The binder covered a patch of strands and loops on an ATP-dependent zinc protease family protein from Piscirickettsia. This surface was rich in arginine, with methionine, proline and aromatic side chains among the charges. The 67-residue minibinder met it with two helices and a C-terminal loop.

Target sequence: MKQRTTKNVIITSLLIMLPLLNSANSIIGAVEHTKIPFIDESIRTRIDSGAKIGAISGFDLDIFNKSGKDYISFTFESPKGHIRHRFTLPIARYIHIKERRTQGSEQNKLAKRPVIVLPVCVGHTVKKVELSILDRRNFMYPILLGRDAIIKFNRLIDPAQRFITKPTCQESELTQ

Starting binder: QKLNLSYSEARALWRLVQEARRQNREARERARAAGRSPSSASGGSPFSDDQLMAIMDLLSPYDLDEQ

A model of the two together, with the target as the first chain:
Amino acid sequence: MKQRTTKNVIITSLLIMLPLLNSANSIIGAVEHTKIPFIDESIRTRIDSGAKIGAISGFDLDIFNKSGKDYISFTFESPKGHIRHRFTLPIARYIHIKERRTQGSEQNKLAKRPVIVLPVCVGHTVKKVELSILDRRNFMYPILLGRDAIIKFNRLIDPAQRFITKPTCQESELTQ
Amino acid sequence: QKLNLSYSEARALWRLVQEARRQNREARERARAAGRSPSSASGGSPFSDDQLMAIMDLLSPYDLDEQ
Repeated sequence: MKQRTTKNVIITSLLIMLPLLNSANSIIGAVEHTKIPFIDESIRTRIDSGAKIGAISGFDLDIFNKSGKDYISFTFESPKGHIRHRFTLPIARYIHIKERRTQGSEQNKLAKRPVIVLPVCVGHTVKKVELSILDRRNFMYPILLGRDAIIKFNRLIDPAQRFITKPTCQESELTQ
Repeated sequence: QKLNLSYSEARALWRLVQEARRQNREARERARAAGRSPSSASGGSPFSDDQLMAIMDLLSPYDLDEQ
């Protein structure tokens, strides 16, 4: 009884199964730890599939034009409050948020918010994502990742899980 | 869920936590204005930011972070 065909089937089956093991890291919770450039502290981040565009906490906003392009400067304070970084980034676009309290008057006041692009580390992966800027220092989550960002990370959301990933990206990956 | 609190009790605790965090933030601002490290700040709340973050982690399932 010769087993050469049997060995080839076993080897082929093992090779097919290797890609399945890699897909086991595709799950992300309802909230996770992330990292961003220049902040050496993990940031509690809400995975917010209910919003198209996420947000980052920022204060002392300064919008200015340089060489025909709009820029925004803002300060991010780390969760423990000991680290600050002043970001200066081009405004990628503006989004309009309709105020919802007006009825019977002709006033639909639109809030116009700048959107920037920032590298964000989730697990071992860095993606450049769009974020609006709001002062979120009084909130639990300094960062919200919306649907557009979630799609870039290509992760499945399990709303019953929390903090099942750790941001392991190197700073060099965040600053390129 | 780790805590046996009603939603209204969790929201009240959450507000107290955020007020304590605000006090700690103001203490850090005073240290910076005085040219000192924010890690040397004094006169904040009785709770460290680490303690407040631990409480916020316990409150996380209540989804209190509304905007």

All structures and outcomes here were predicted by a model rather than measured, and real binding may differ. Each round made one or more swaps in the baseline, the best binder up to that point.

## Round 1: position 49

Aspartate 49, in the second helix, grazed the target's Lys80 and was changed to asparagine. The variant ranked about the same and was not kept. Asn49 packed against that lysine and hydrogen-bonded to its backbone, perhaps only making up for the lost charge.

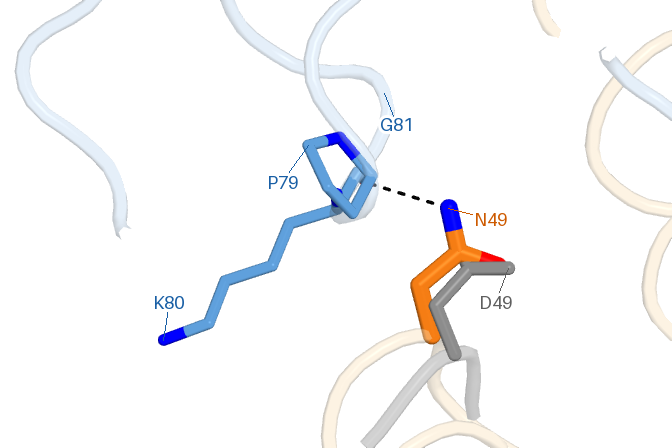
Aspartate 49 (gray) to asparagine (orange), with target Pro79, Lys80 and Gly81 in blue. These views use one predicted model apiece and draw its polar contacts as dashes; some don't hold up in repeat predictions, and the text doesn't count them.

## Round 2: positions 14, 21 and 65

This round combined tryptophan 14 to arginine, arginine 21 to glutamine and aspartate 65 to asparagine. In the first helix, Trp14 had rested on target Met140, and Arg21 had hydrogen-bonded to the backbone of target Arg137 and Phe139. The loop residue Asp65 had paired with target Arg136 and lain along Phe139 to Tyr141.

The result was a far poorer predicted binder and was dropped. It could not be placed reliably on the target, plausibly because several holds on one loop were disturbed together.

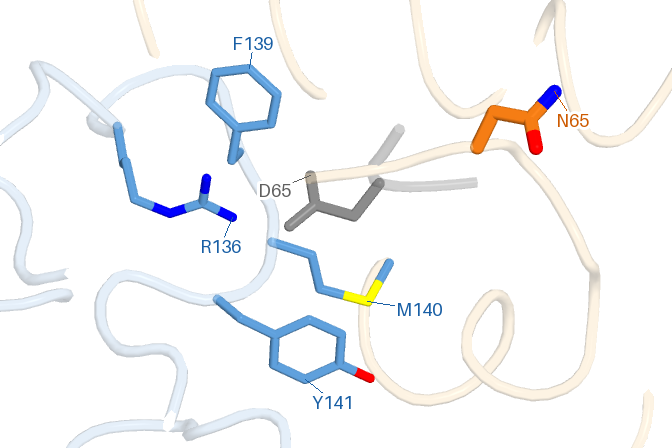
Aspartate 65 to asparagine, overlaid on the earlier pose, with target Arg136, Phe139, Met140 and Tyr141.

## Round 3: position 39

Serine 39, in the loop between the helices, had only brushed target His82 and became glutamate. This design was predicted to bind better and became the baseline. Glu39 packed against the histidine, while binder Trp14 reached target Phe139 and binder Gln18 bonded to the backbone of target Asn138. The gain may have owed as much to these distant adjustments as to the glutamate's own contact.

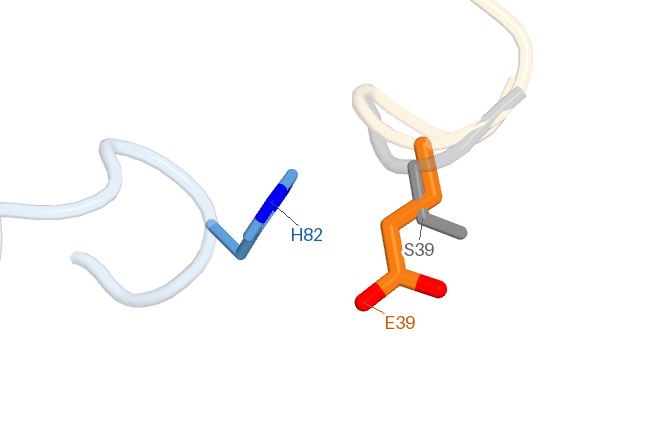
Serine 39 to glutamate, beside target His82.

## Round 4: position 29

The swap was glutamate 29 to aspartate, in the first helix. The glutamate had formed a salt bridge with target Arg84, close to the like-charged target Glu77. Predicted binding weakened, so Glu29 stayed. Aspartate kept the bridge, but binder Arg32 lost its own to target Glu77, and the new contacts of binder Trp14 and Gln18 disappeared. Reaching the arginine with a shorter side chain may have shifted the helix.

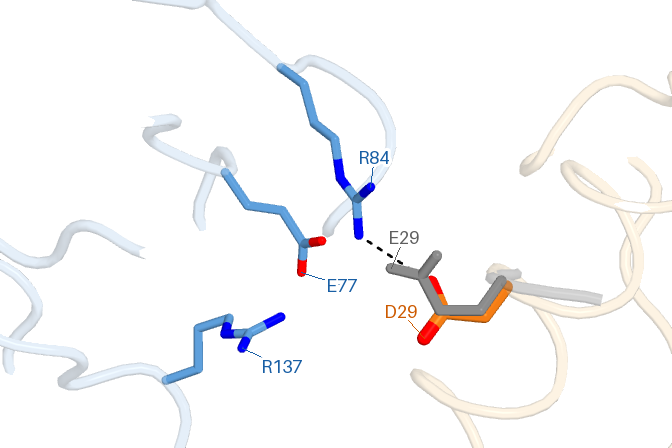
Glutamate 29 to aspartate, with target Glu77, Arg84 and Arg137.

## Round 5: positions 32, 39 and 67

Arginine 32 to isoleucine came with glutamate 39 to alanine and glutamine 67 to lysine. From the first helix, Arg32 had engaged target Glu77, Arg84 and the Gly81 backbone. Glu39 had leaned on target His82, and the terminal Gln67 had skimmed target Phe139.

The combination ranked far worse and was discarded. Ile32 and Lys67 made only glancing contacts, and Ala39 none that lasted. Losing the arginine's salt bridge and hydrogen bond was a plausible cause, though that swap was not tested alone.

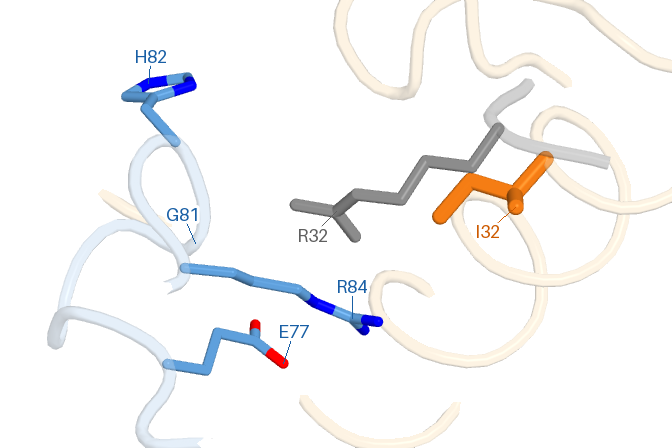
Arginine 32 to isoleucine, with target Glu77, Gly81, His82 and Arg84.

## Round 6: position 49

Aspartate 49 to asparagine was tried on the Glu39 baseline, where the aspartate still hardly met target Lys80. Predicted binding was essentially unchanged, and the baseline stood. Asn49 again bonded to the lysine's backbone, suggesting that an extra hydrogen bond here was worth little.

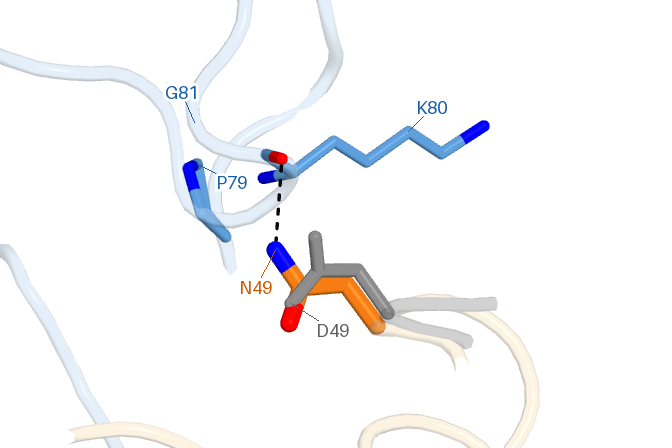
Aspartate 49 to asparagine, near target Pro79, Lys80 and Gly81.

## Round 7: position 61

Proline 61, in the second helix and just within reach of target Arg162, was changed to alanine. The swap was predicted to strengthen binding and was carried forward. Ala61 packed against that arginine and binder Asp57 against target Phe163, although binder Arg32 and Met53 lost some contacts. Proline lacks the backbone NH used in helical hydrogen bonds, so alanine probably let the helix settle more comfortably.

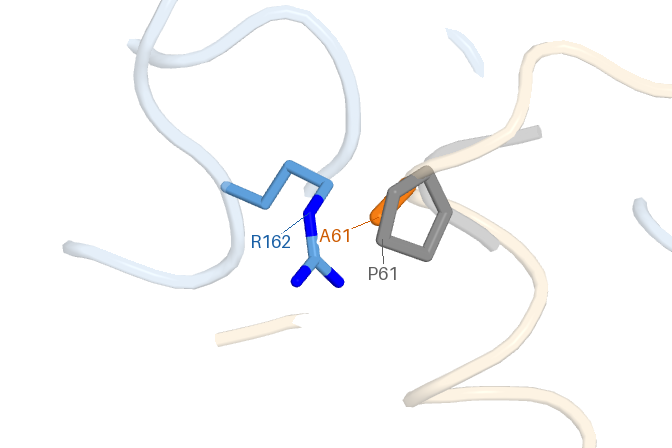
Proline 61 to alanine, beside target Arg162.

## Round 8: position 39

Glutamate 39, resting on target His82, was returned to serine. The two designs ranked about level, and Glu39 was retained. Serine had little contact with the histidine, but binder Arg32 regained its salt bridge to target Glu77. The glutamate's value apparently depended on the rest of the design.

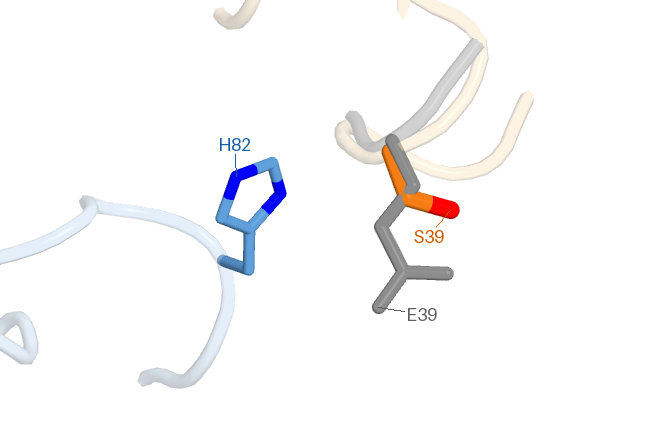
Glutamate 39 to serine, beside target His82.

## Round 9: position 1

Glutamine 1 to leucine altered the N-terminal residue, whose backbone had hydrogen-bonded to target Arg162. The variant was predicted to bind far worse and was set aside. Leu1 made no stable contact, and binder Trp14, Gln18 and Asp49 also lost interactions. A hydrophobic terminus may have changed how the whole binder sat.

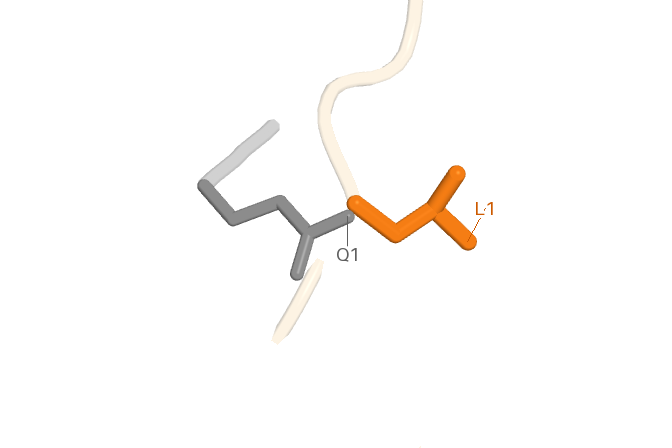
Glutamine 1 to leucine, with the old binder overlaid on the new pose and no target residue near enough to draw.

## Round 10: positions 29, 60 and 66

The swaps were glutamate 29 to lysine, serine 60 to methionine and glutamate 66 to glutamine. Ser60, in the second helix, had touched target Tyr141 and hydrogen-bonded to target Arg162. Glu29 had lightly contacted target Arg84, and Glu66 target Arg136 and Phe139.

Together they were predicted to weaken binding greatly, and none was kept. Met60 lay against target Met140, Arg162 and Phe163 without the hydrogen bond, Lys29 found no partner, and Gln66 only grazed target Phe139. Either the added bulk or the loss of negative charge near target arginines could have been responsible.

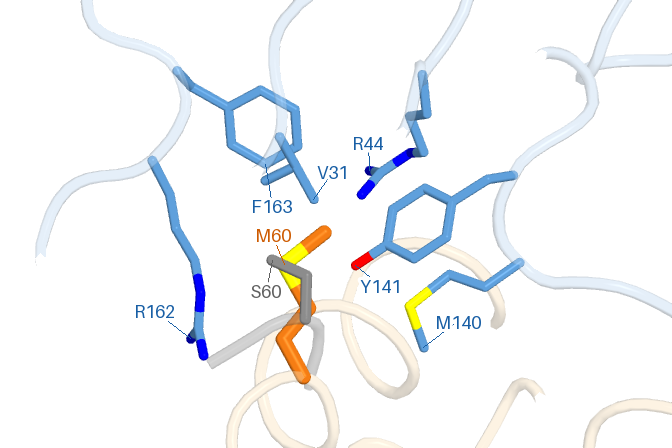
Serine 60 to methionine, with target Val31, Arg44, Met140, Tyr141, Arg162 and Phe163.

## Round 11: position 57

Aspartate 57 became glycine. From the second helix, it had formed a salt bridge with target Arg44 and contacted target Arg162 and Phe163. This made a poorer predicted binder, so Asp57 remained. Gly57 scarcely reached Arg44, and several first-helix hydrogen bonds to the target were lost. The missing charge and glycine's flexibility probably both contributed.

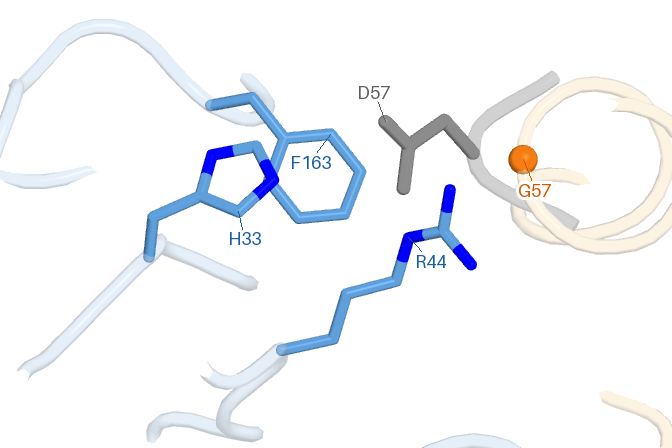
Aspartate 57 to glycine, with target His33, Arg44 and Phe163.

## Round 12: position 66

Glutamate 66 to phenylalanine replaced a loop residue in faint contact with target Arg136 and Phe139. The ranking hardly moved, and the baseline stayed. The ring found no lasting contact despite aromatic target residues nearby, perhaps because this tail was mobile.

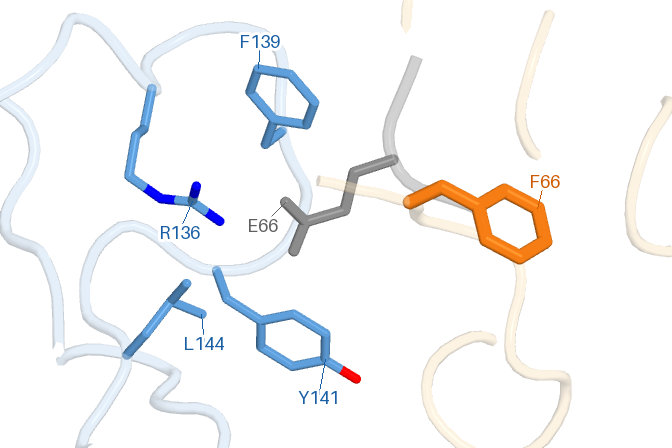
Glutamate 66 to phenylalanine, with target Arg136, Phe139, Tyr141 and Leu144.

## Round 13: positions 18, 59 and 67

Glutamine 18 to glycine was combined with leucine 59 to phenylalanine and glutamine 67 to tyrosine. Gln18 had bonded to the backbone of target Asn138, while Leu59 and Gln67 had brushed target Met140 and Phe139, respectively.

The variant ranked worse and was dropped. Tyr67 packed and hydrogen-bonded with target Asn138, but Gly18 lost contact and Phe59 stayed marginal. Glycine may have loosened the first helix, although the three effects could not be separated.

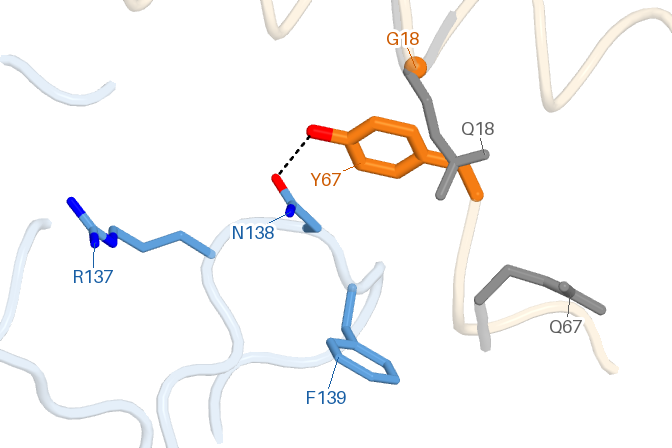
Glutamine 67 to tyrosine and glutamine 18 to glycine, with the old binder overlaid on the new pose near target Arg137, Asn138 and Phe139.

## Round 14: position 56

Methionine 56, in the second helix, lay against target Arg44 and Met140 and was swapped to phenylalanine. Binding was predicted to be much weaker, and the methionine was kept. Phe56 held only the Met140 contact, and binder Trp14, Arg21 and Ser60 lost interactions with the same target loop. A rigid ring probably fitted poorly where a flexible chain had served.

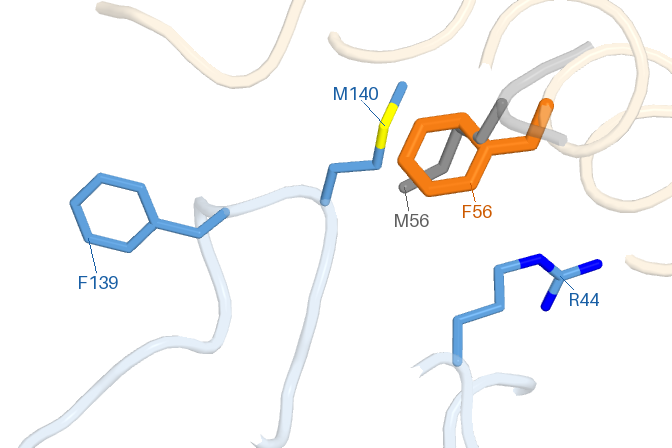
Methionine 56 to phenylalanine, with target Arg44, Phe139 and Met140.

## Round 15: positions 6, 53 and 58

Serine 6 to threonine accompanied two second-helix swaps, methionine 53 to leucine and leucine 58 to lysine. Ser6 had no regular partner, Met53 had contacted target Arg44 and Pro79, and Leu58 had skimmed target Arg162.

This was a better predicted binder and became the baseline. Leu53 added packing against target Lys80, while Thr6 and Lys58 gained nothing. Binder Arg21 switched its hydrogen bonding to the backbone of target Pro79, and binder Arg32 recovered target Glu77. Leucine may have fitted more snugly, but no single swap could be credited.

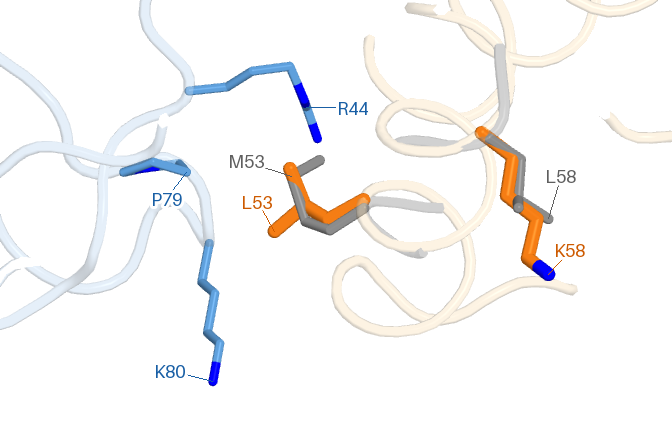
Methionine 53 to leucine and leucine 58 to lysine, with target Arg44, Pro79 and Lys80.

## Round 16: position 25

Arginine 25, in the first helix, was changed to tyrosine. It had packed against target Arg137 despite their like charges, hydrogen-bonding to that residue's backbone and to target Asn138. The design ranked far worse and was not adopted. No dependable binding pose emerged, suggesting that tyrosine could not replace arginine's reach and multiple hydrogen-bond donors.

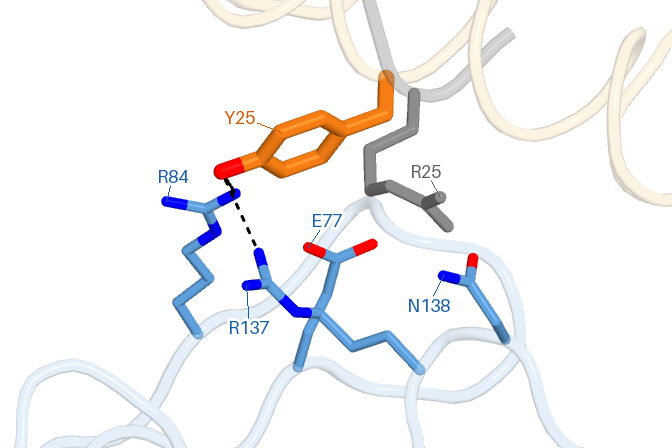
Arginine 25 to tyrosine, with target Glu77, Arg84, Arg137 and Asn138.

## What the predictions favored

The best design came from round 15 and ranked far better than the start. It carried serine 6 to threonine, serine 39 to glutamate, methionine 53 to leucine, leucine 58 to lysine and proline 61 to alanine.

Final binder: QKLNLTYSEARALWRLVQEARRQNREARERARAAGRSPESASGGSPFSDDQLLAIMDKLSAYDLDEQ

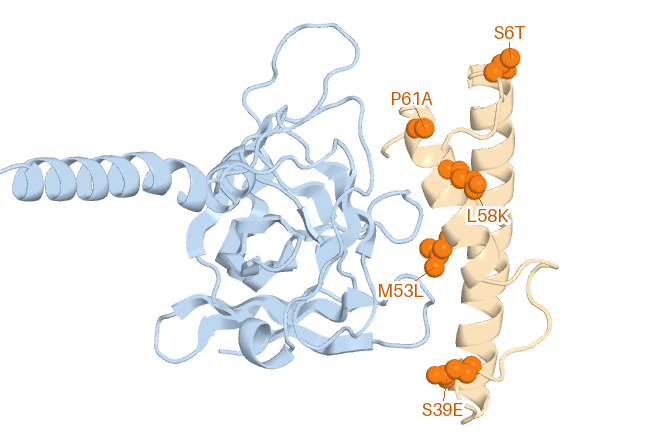
The final complex, with the target pale blue, the binder pale orange and side chains that differ from the start as orange spheres.

On the binder's first helix, the predictions favored long polar side chains. Arginines at 21, 25, 28 and 32 hydrogen-bonded to the backbone of target loops, even on this positive surface, as did Gln18. Glutamate suited position 29, opposite target Arg84, and Trp14 covered target Phe139 and Met140.

On the second helix, the favored design placed aspartates at 50 and 57 against target Lys80 and Arg44. It had leucine at 53 and flexible methionine at 56 for packing, and small residues at 60 and 61 beside target Arg162. Binder positions 49 and 66 tolerated the single swaps tried, and glutamate at 39 helped in only one setting.

The predictions argued against aromatic replacements at 25 and 56, a shorter acid at 29, glycine at 57, proline at 61 and leucine at the N-terminus. Replacing binder Trp14, Gln18, Arg21, Arg32, Ser60 or Asp65 also looked risky, though that evidence came only from combined swaps.